A binder for this site on FlgN, a flagellar biosynthesis protein from Pontibacillus, faced a problem of mixed chemistry. The surface was largely helical, with aromatic and aliphatic side chains lying among glutamates and lysines. Covering nonpolar groups is generally favourable, but stripping water from their charged neighbours is costly unless new partners are supplied.

The target sequence was: MSVQPILEVMKKHYALHESLLNLSRKKTEALKPDDIDTLQALLVEERKHIQGINGIENKRGQLVEEWFRIYSPQTSEKTISNMLSVLPEDSEKFELAGLFESFVTVLAQLKEQEQLNTELTKQSLQFVDLTLNMIQPQAKDMNYGNPKGQQAKSESNRSMFDSKA

The starting binder was a 122-residue nanobody: QVQLQESGGGLVQAGGSLRLSCAAAGRTSSIFAIGWFRQAPGKEREFVGTMLRISGTTYYADSVKGRFIISRDNAKNTVYLQMNSLKPEDTAVYYCAAFGSSGTSGVLEKYWGQGTQVTVSS

In silico complex, binder last:
């Protein structure tokens, strides 16, 4: 029961998520001093990573489904966890199990990092509001084009990795 | 950037026991799994067993199940292979191996120690 094609796709899948975690950490550091130019550059790279992850997820899904069709057609949930439960104890299982365990950990770290980024963004917006309330705008209505609720939707709608696993 | 150093090999009588050690150094946080392989003369290197870094879950080849036990000492960054009820067919060079990130984005590597000889006499 060879898993080499799946293992190769999982290596790429892990690498993209590891890189995305690094970008998320850079976002945290840019949010602290409110470095908008750096944040904008990081968001461009982030979108490219998400596009690559979607393609890799599709390919992984196809390979995993084909594997179960050939080697374990009675298995209803076609997951890496269930694949590991069927595989013989050998070198390929060793690599896949280790990689999968580390991948799940990176996903958890990414979720935690993105939650922090969301909180820092909220704090930055609250600070701006407080400062503006202390400063009286000059002679005309200040319309910032900032309808209530849009900032929260913008952060959550970026779909970093809403925990789908 | 992971260095592995095996120790504990030697000569032992059949039915005896031996404990191998594998000390890991360098970027040990980048290791996903660490384990043991062996190679008898004229044969291909074969899997013996492994331990996953995060959970500590162990896997063993069928030929050693129930006789070999993998354990670790996180304070020393060391993984052990306790080999019990040894047989002459367990005679081989035993290698410690690690699978993990190379530190270069997107690159995963296997790392090998130099090997330690285990000889089981009848």
């Amino acid at each position: 029961m060879s898993v080499q094609p799946i293992l190769e796709v999982m290596k790429k899948h892990y690498a993209l998520h590891e890189s995305l975690l690094n970008l998320s950490r850079k976002k945290t550091e840019a949010l602290k001093p409110d470095d908008i130019d750096t944040l904008q550059a990081l968001l461009v790279e982030e979108r490219k990573h998400i596009q690559g992850i979607n393609g890799i997820e599709n390919k992984r899904g196809q390979l995993v489904e084909e594997w179960f069709r050939i080697y374990s057609p009675q298995t209803s949930e076609k997951t890496i966890s269930n694949m590991l439960s069927v595989l013989p104890e050998d070198s390929e299982k060793f690599e896949l199990a280790g990689l999968f365990e580390s991948f799940v950990t990176v996903l958890a770290q990414l979720k935690e990092q993105e939650q922090l980024n969301t909180e820092l963004t909220k704090q930055s917006l609250q600070f701006v509001d407080l400062t503006l309330n202390m400063i009286q705008p000059q002679a005309k209505d200040m319309n910032y084009g900032n309808p209530k609720g849009q900032q929260a939707k913008s952060e959550s709608n970026r779909s970093m990795f809403d925990s789908k696993a | 950037q992971v260095q592995l150093q095996e120790s504990g090999g030697g000569l032992v009588q059949a039915g005896g026991s031996l404990r191998l050690s594998c000390a890991a150094a360098g970027r040990t946080s980048s290791i996903f799994a660490i384990g043991w392989f062996r190679q008898a003369p004229g044969k291909e290197r074969e899997f013996v067993g492994t331990m996953l870094r995060i959970s500590g879950t162990t896997y063993y080849a069928d030929s050693v199940k129930g006789r070999f036990i993998i354990s670790r000492d996180n304070a020393k960054n060391t993984v052990y292979l306790q080999m019990n009820s040894l047989k002459p067919e367990d005679t081989a060079v035993y290698y410690c191996a690690a699978f993990g990130s190379s530190g270069t984005s997107g690159v995963l590597e296997k790392y090998w120690g130099q090997g330690t000889q285990v000889t089981v006499s009848s």

Numbering runs sequentially along each chain and follows no antibody scheme. All structures and effects on binding were computed, and none was measured in the laboratory.

In the starting complex, binder A33, F47, T50 and F99 gathered around target F94, while L52, I54 and S55 of the binder's CDR2 loop met target E101. Binder K110 formed a salt bridge with target E95. Each step mutated the current lead, meaning the best design up to that point.

## Step 1: F32T/S105T

Introducing F32T/S105T increased the binder's predicted affinity. In CDR1, F32 had rested against target Y14, G98, L99 and S102. The smaller threonine lay against target E101 and S102, hydrogen bonding to S102 and the G98 backbone. In CDR3, where serine had lacked a steady partner, T105 touched target E18 and hydrogen bonded to N22, while the backbone of binder G106 gained a bond to target E18. These polar contacts plausibly outweighed the lost aromatic packing, although neither mutation was tested alone. Both were carried forward.

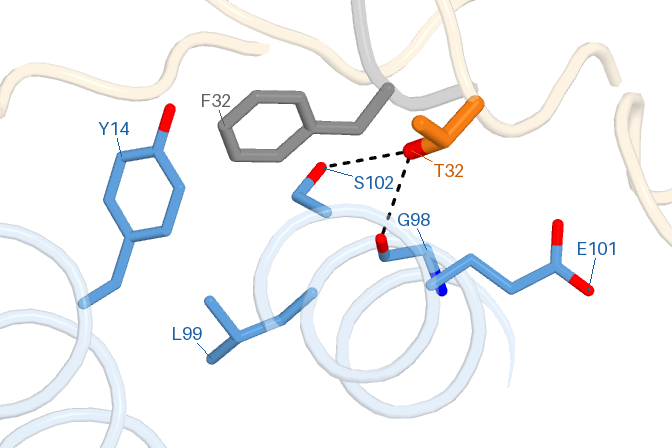
F32T beside target Y14, G98, L99, E101 and S102, with the old side chain gray, the new one orange and target residues blue. Here and below, any dashes link polar atoms that lie close in one sampled model; a bond that most other predictions lack is treated as absent in the text.

## Step 2: I54L/L108I

Binding was modelled for I54L/L108I, which hurt it severely. In the current lead, I54 of CDR2 met target E101, and L108 of CDR3 lay against target Y14 and L99. The variant could not be placed reliably on the target. Both mutations preserved hydrophobicity but moved a branch point, suggesting that shape mattered at one or both positions.

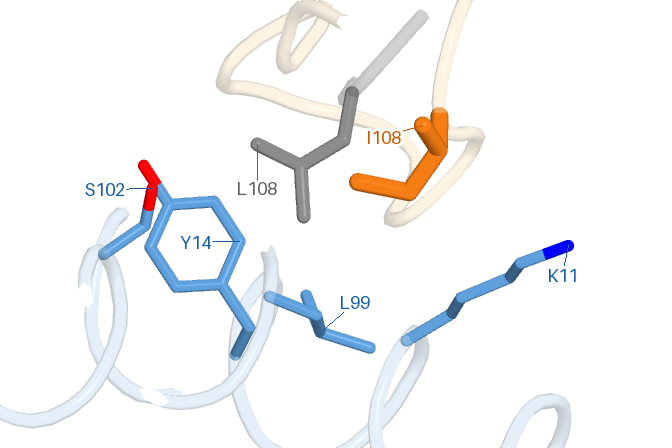
L108I with target K11, Y14, L99 and S102.

## Step 3: Y59R

Put simply, Y59R was predicted to make this binder hold the target far less tightly. The CDR2 tyrosine had lain against target E89 and K93. Arginine could in principle attract the former and repel the latter, but no dependable complex emerged to explain the loss, and the mutation was set aside.

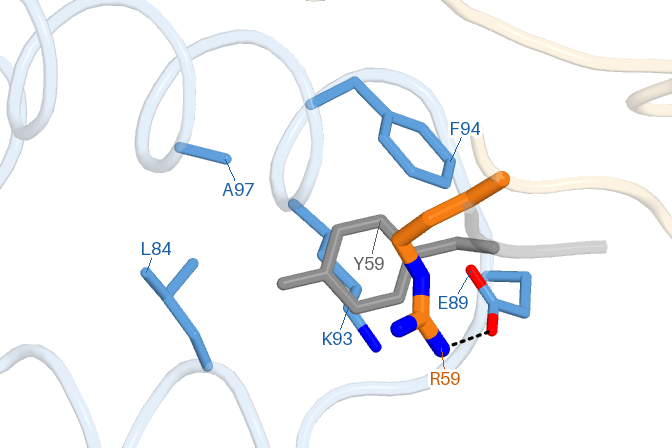
Y59R with target E89, K93, F94 and A97.

## Step 4: Y59H/A98W

By the model's reckoning, Y59H/A98W gave a much weaker binder than the current lead. Histidine shrank the ring facing target E89 and K93, while tryptophan replaced a CDR3 alanine that only grazed target F94. Crowding by the large indole was conceivable, but the binding geometry was too uncertain to blame either mutation.

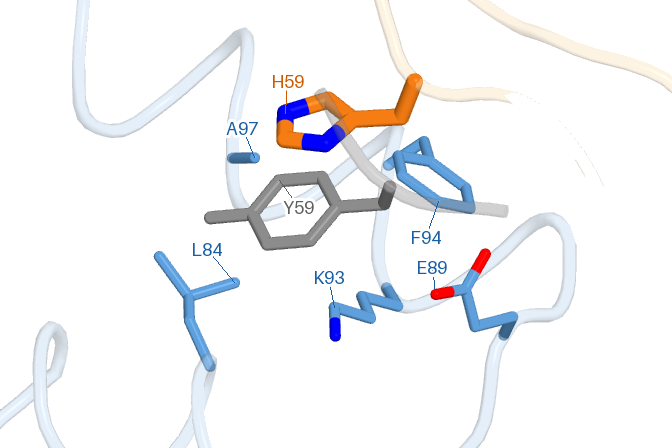
Y59H with target E89, K93, F94 and A97.

## Step 5: L52N/T104F

Introducing L52N/T104F sharply decreased the computed affinity. Binder L52 had covered target A97 and E101, whereas T104 in CDR3 scarcely reached target E18. A polar amide at the first position or added bulk at the second may have been responsible, but no reliable arrangement was found to distinguish them.

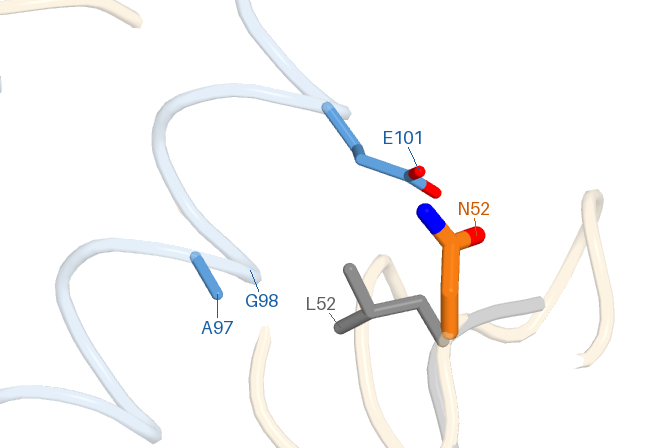
L52N with target A97, G98 and E101, the variant laid onto the earlier design's pose.

## Step 6: I54K

When I54K was evaluated, predicted binding suffered greatly. Like isoleucine, the lysine lay against target E101 and hydrogen bonded to it through the backbone. No salt bridge appeared despite the complementary charges, and the retained contacts did not explain the loss.

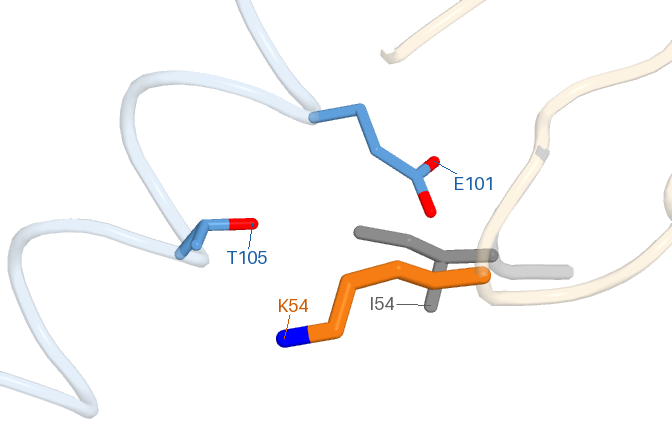
I54K with target E101 and T105.

## Step 7: A33V/Y59D

With A33V/Y59D, the binder was expected to stick much less tightly. Valine in CDR1 kept the contact with target F94 and added G98. Aspartate formed a salt bridge with target K93 but sat near the like charge of E89. Binder K110 gained a hydrogen bond to target S91, yet binder F47 lost target F94, and binder L52 lost target A97 and E101. Repulsion and lost packing may together have outweighed the gains.

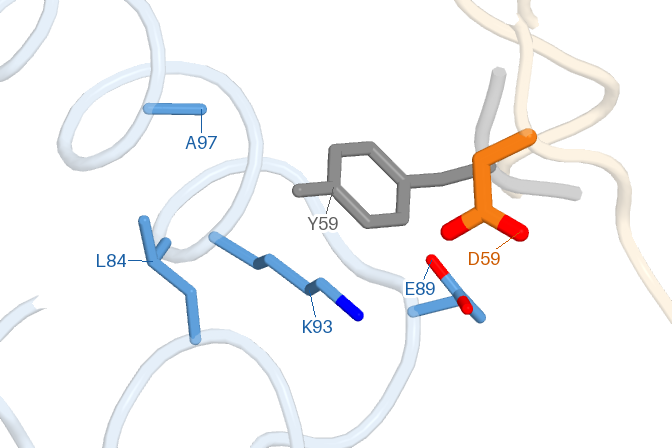
Y59D with target L84, E89, K93 and A97.

## Step 8: L52P

The model judged the L52P variant about as good a binder as the current lead. Proline stayed against target E101 but gave up target A97, suggesting that leucine's longer reach was dispensable. The mutation was not adopted.

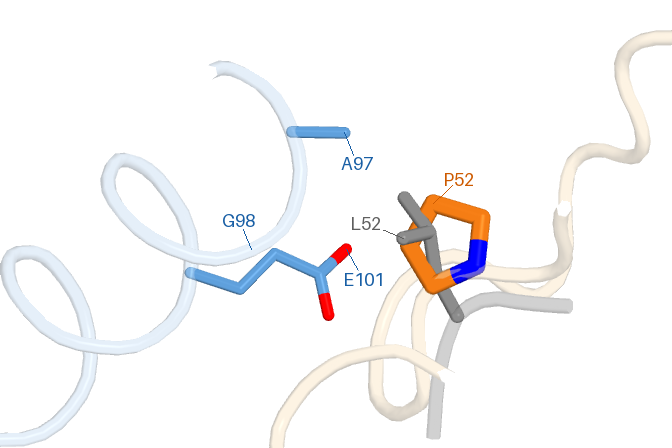
L52P with target A97, G98 and E101.

## Step 9: A33N/R53V

Introducing A33N/R53V raised the predicted affinity. Where alanine had simply touched target F94, asparagine also hydrogen bonded to its backbone and reached target G98. Glycine leaves a helix backbone relatively exposed, which may have given the short amide access. Binder position 53 in CDR2 only brushed target E101 before and after, so the contacts pointed towards N33 without isolating its effect. Both mutations entered the current lead.

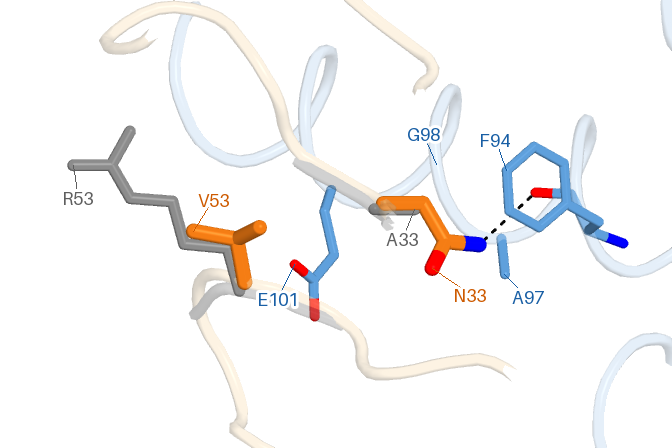
A33N/R53V with target F94, A97, G98 and E101.

## Step 10: N33Q

Binding was computed for N33Q, which greatly impaired it. Glutamine kept the amide but added a methylene, and the variant had no well-defined position on the target. The hydrogen bond to the target F94 backbone and the fit against G98 probably depended on asparagine's shorter length.

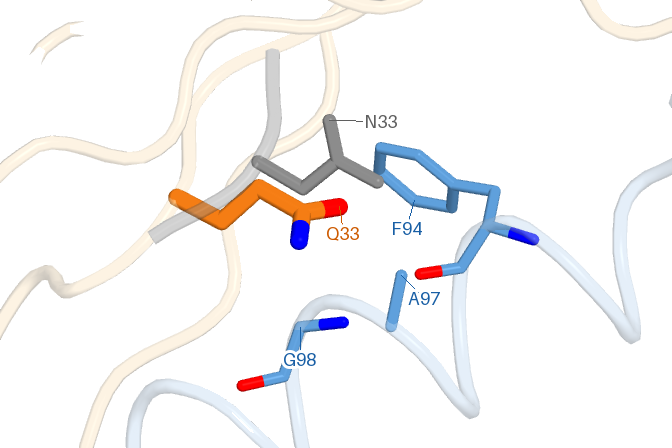
N33Q with target F94, A97 and G98.

## Step 11: Y59R

Tried on the current lead, Y59R made the binder stick more tightly in the prediction. Arginine replaced tyrosine's packing with a salt bridge to target E89, despite lying near the positive K93. Binder F37 gained target D90 as binder F47 lost it, while binder S55 lost its backbone bond to target E101 and binder L108 left target S102.

The same mutation had been strongly unfavourable in step 3, and the two backgrounds differed only by A33N/R53V. That pair may have steadied the interface enough for the salt bridge to pay off. R59 was carried forward.

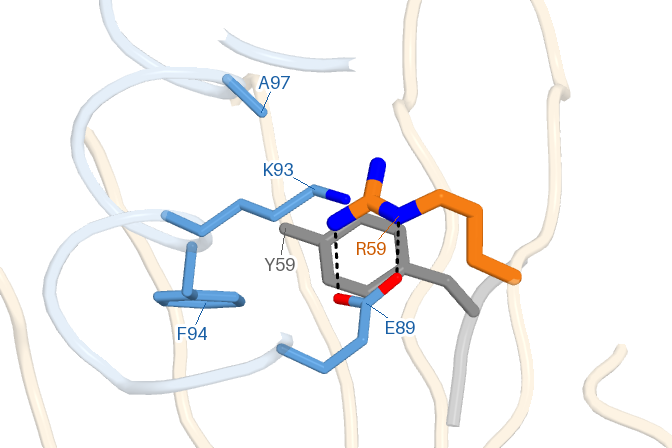
Y59R with target E89, K93, F94 and A97.

## Step 12: G35D/G106R

By the model's estimate, G35D/G106R produced a weaker binder than the current lead. G35 in CDR1 had skimmed target F94, and aspartate found no steady partner. In CDR3, arginine touched target L16 in place of glycine's backbone bond to target E18. The binder shifted: its F47 gained target S91 and F94, while its T32 gained target L99 but lost E101 and the hydrogen bonds to G98 and S102. Either larger side chain could have prompted this rearrangement.

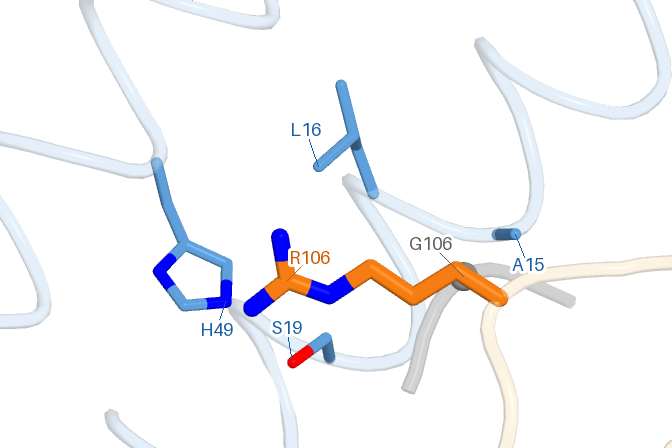
G106R with target A15, L16, S19 and H49, the old binder laid onto the new pose.

## Step 13: L52F/S55K

Introducing L52F/S55K into CDR2 lowered the modelled affinity. Phenylalanine kept target A97 but lost E101, and lysine gave up serine's hydrogen bond to that glutamate without finding another partner. The looser hold on target E101 was a likely cause, though the two mutations were not separated.

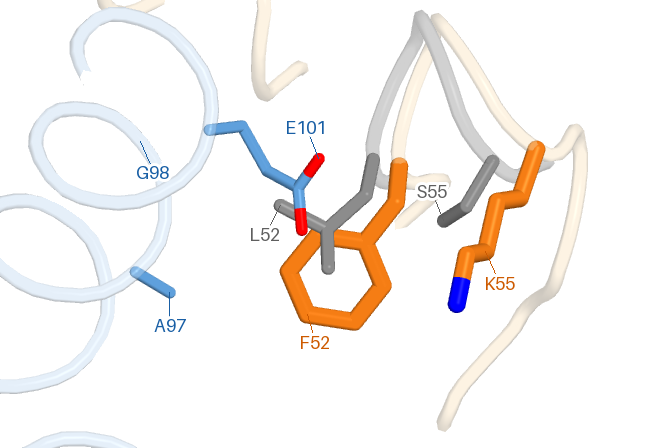
L52F/S55K with target A97, G98 and E101.

## Step 14: L52P/V53R

Evaluation of L52P/V53R showed that it neither helped nor hurt predicted binding appreciably. Proline lost target A97 and scarcely met E101, but the backbones of binder R53 and S55 gained hydrogen bonds to that glutamate, and binder I54 reached target V104. These gains may have balanced the lost packing. The current lead was retained.

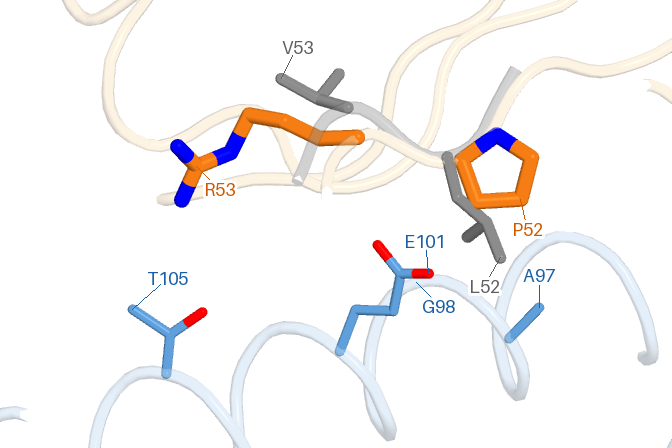
L52P/V53R with target A97, G98, E101 and T105.

## Step 15: I34Q

In short, I34Q was predicted to leave the binder sticking much as before. Both side chains at this CDR1 position made only marginal contact with target F94, consistent with a small role in recognition. Isoleucine was kept.

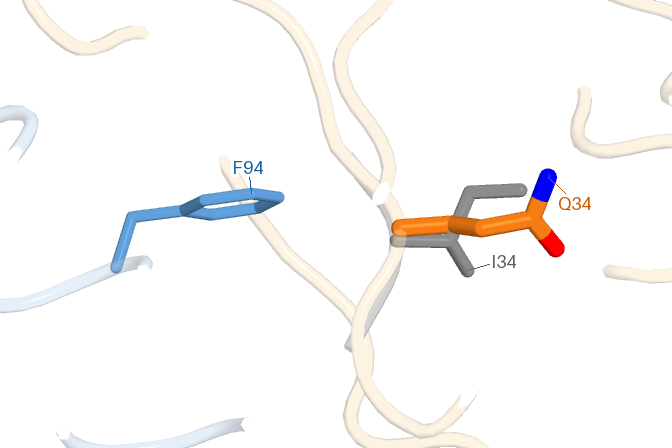
I34Q with target F94.

## Step 16: L52P

According to the model, L52P alone bound about as well as the current lead. Packing against target A97 and E101 again largely gave way to backbone hydrogen bonds with E101, here from binder V53 and S55. The resemblance to step 14 suggested that the side chain at binder position 53 mattered little. Leucine remained in place.

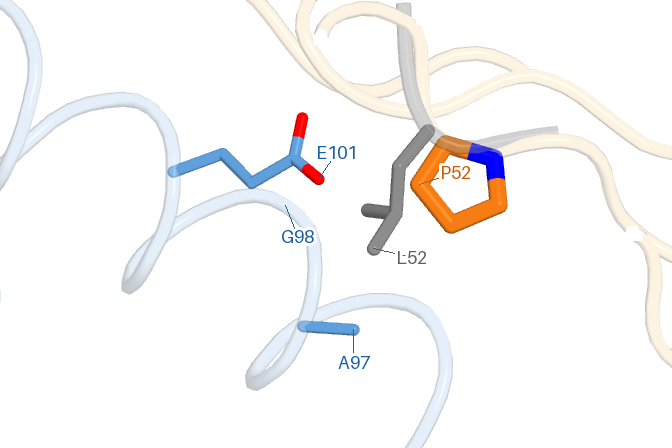
L52P with target A97, G98 and E101.

## Step 17: T105D

Introducing T105D left the predicted affinity essentially unchanged. The binder's threonine had rested on target E18, whereas aspartate hardly reached it. That separation may have limited repulsion between the two acids. The mutation was not kept.

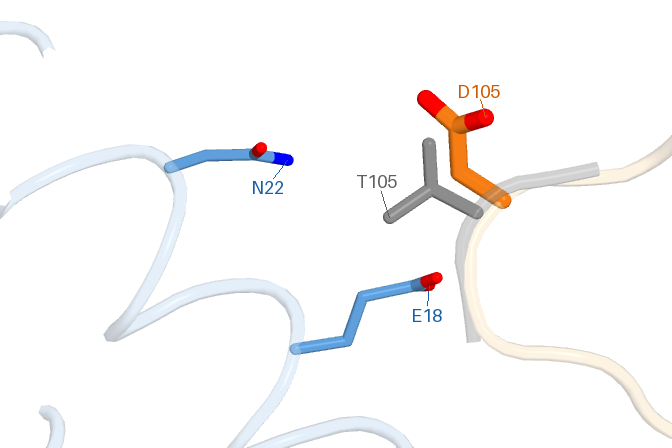
T105D with target E18 and N22.

## Step 18: N33M/S55L

Binding was modelled for N33M/S55L, which weakened it drastically. The pair removed the binder side chains that hydrogen bonded to the target F94 backbone and to E101. No trustworthy complex was obtained, so the loss of these polar anchors remained a plausible explanation that could not be divided between them.

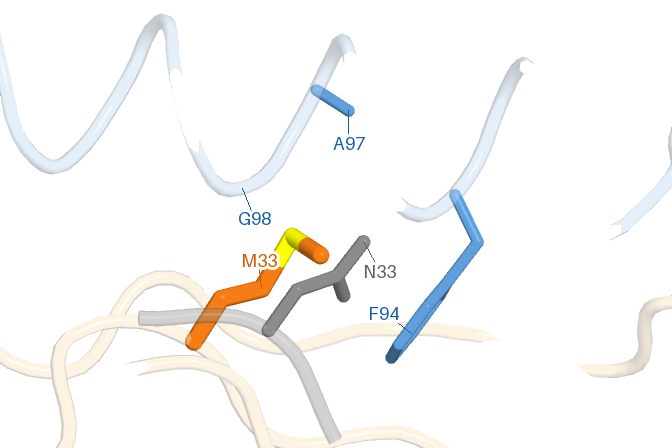
N33M with target F94, A97 and G98.

## The resulting design

The best design overall came from step 11 and carried F32T/A33N/R53V/Y59R/S105T. It was predicted to bind far better than the starting nanobody, with a confidently modelled interface.

Its sequence was: QVQLQESGGGLVQAGGSLRLSCAAAGRTSSITNIGWFRQAPGKEREFVGTMLVISGTTRYADSVKGRFIISRDNAKNTVYLQMNSLKPEDTAVYYCAAFGSSGTTGVLEKYWGQGTQVTVSS

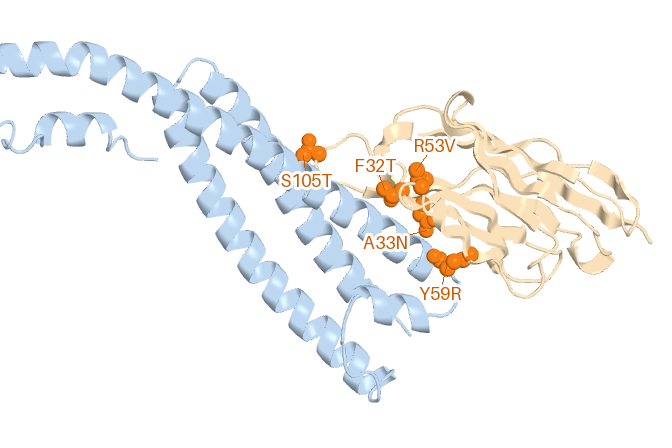
The whole final complex, with the target pale blue, the binder pale orange and side chains that differ from the start as orange spheres.

The predictions favoured a nonpolar centre bordered by short hydrogen-bonding side chains. Binder F37, T50, A97 and K110 surrounded target F94, binder F99 covered target E95, G98 and L99, and binder L108 met target Y14, although most of these positions were never varied. Beside them, threonine at binder position 32 and asparagine at 33 suited the target backbone at G98 and F94. Binder I54 and the small hydroxyl side chain of S55 held target E101, and the backbone of binder G106 engaged target E18. Binder K110 and R59 paired with target E95 and E89, respectively, though the arginine was favoured only once A33N/R53V was present.

Proline at binder position 52, arginine at 53, glutamine at 34 and aspartate at 105 were tolerated in the backgrounds tested. The predictions argued against lengthening binder N33 or placing lysine at 54 and, less directly because the mutations were paired, against enlarging S55 or replacing G35 and G106. On this acidic surface, they rewarded added positive charge only where it formed a salt bridge.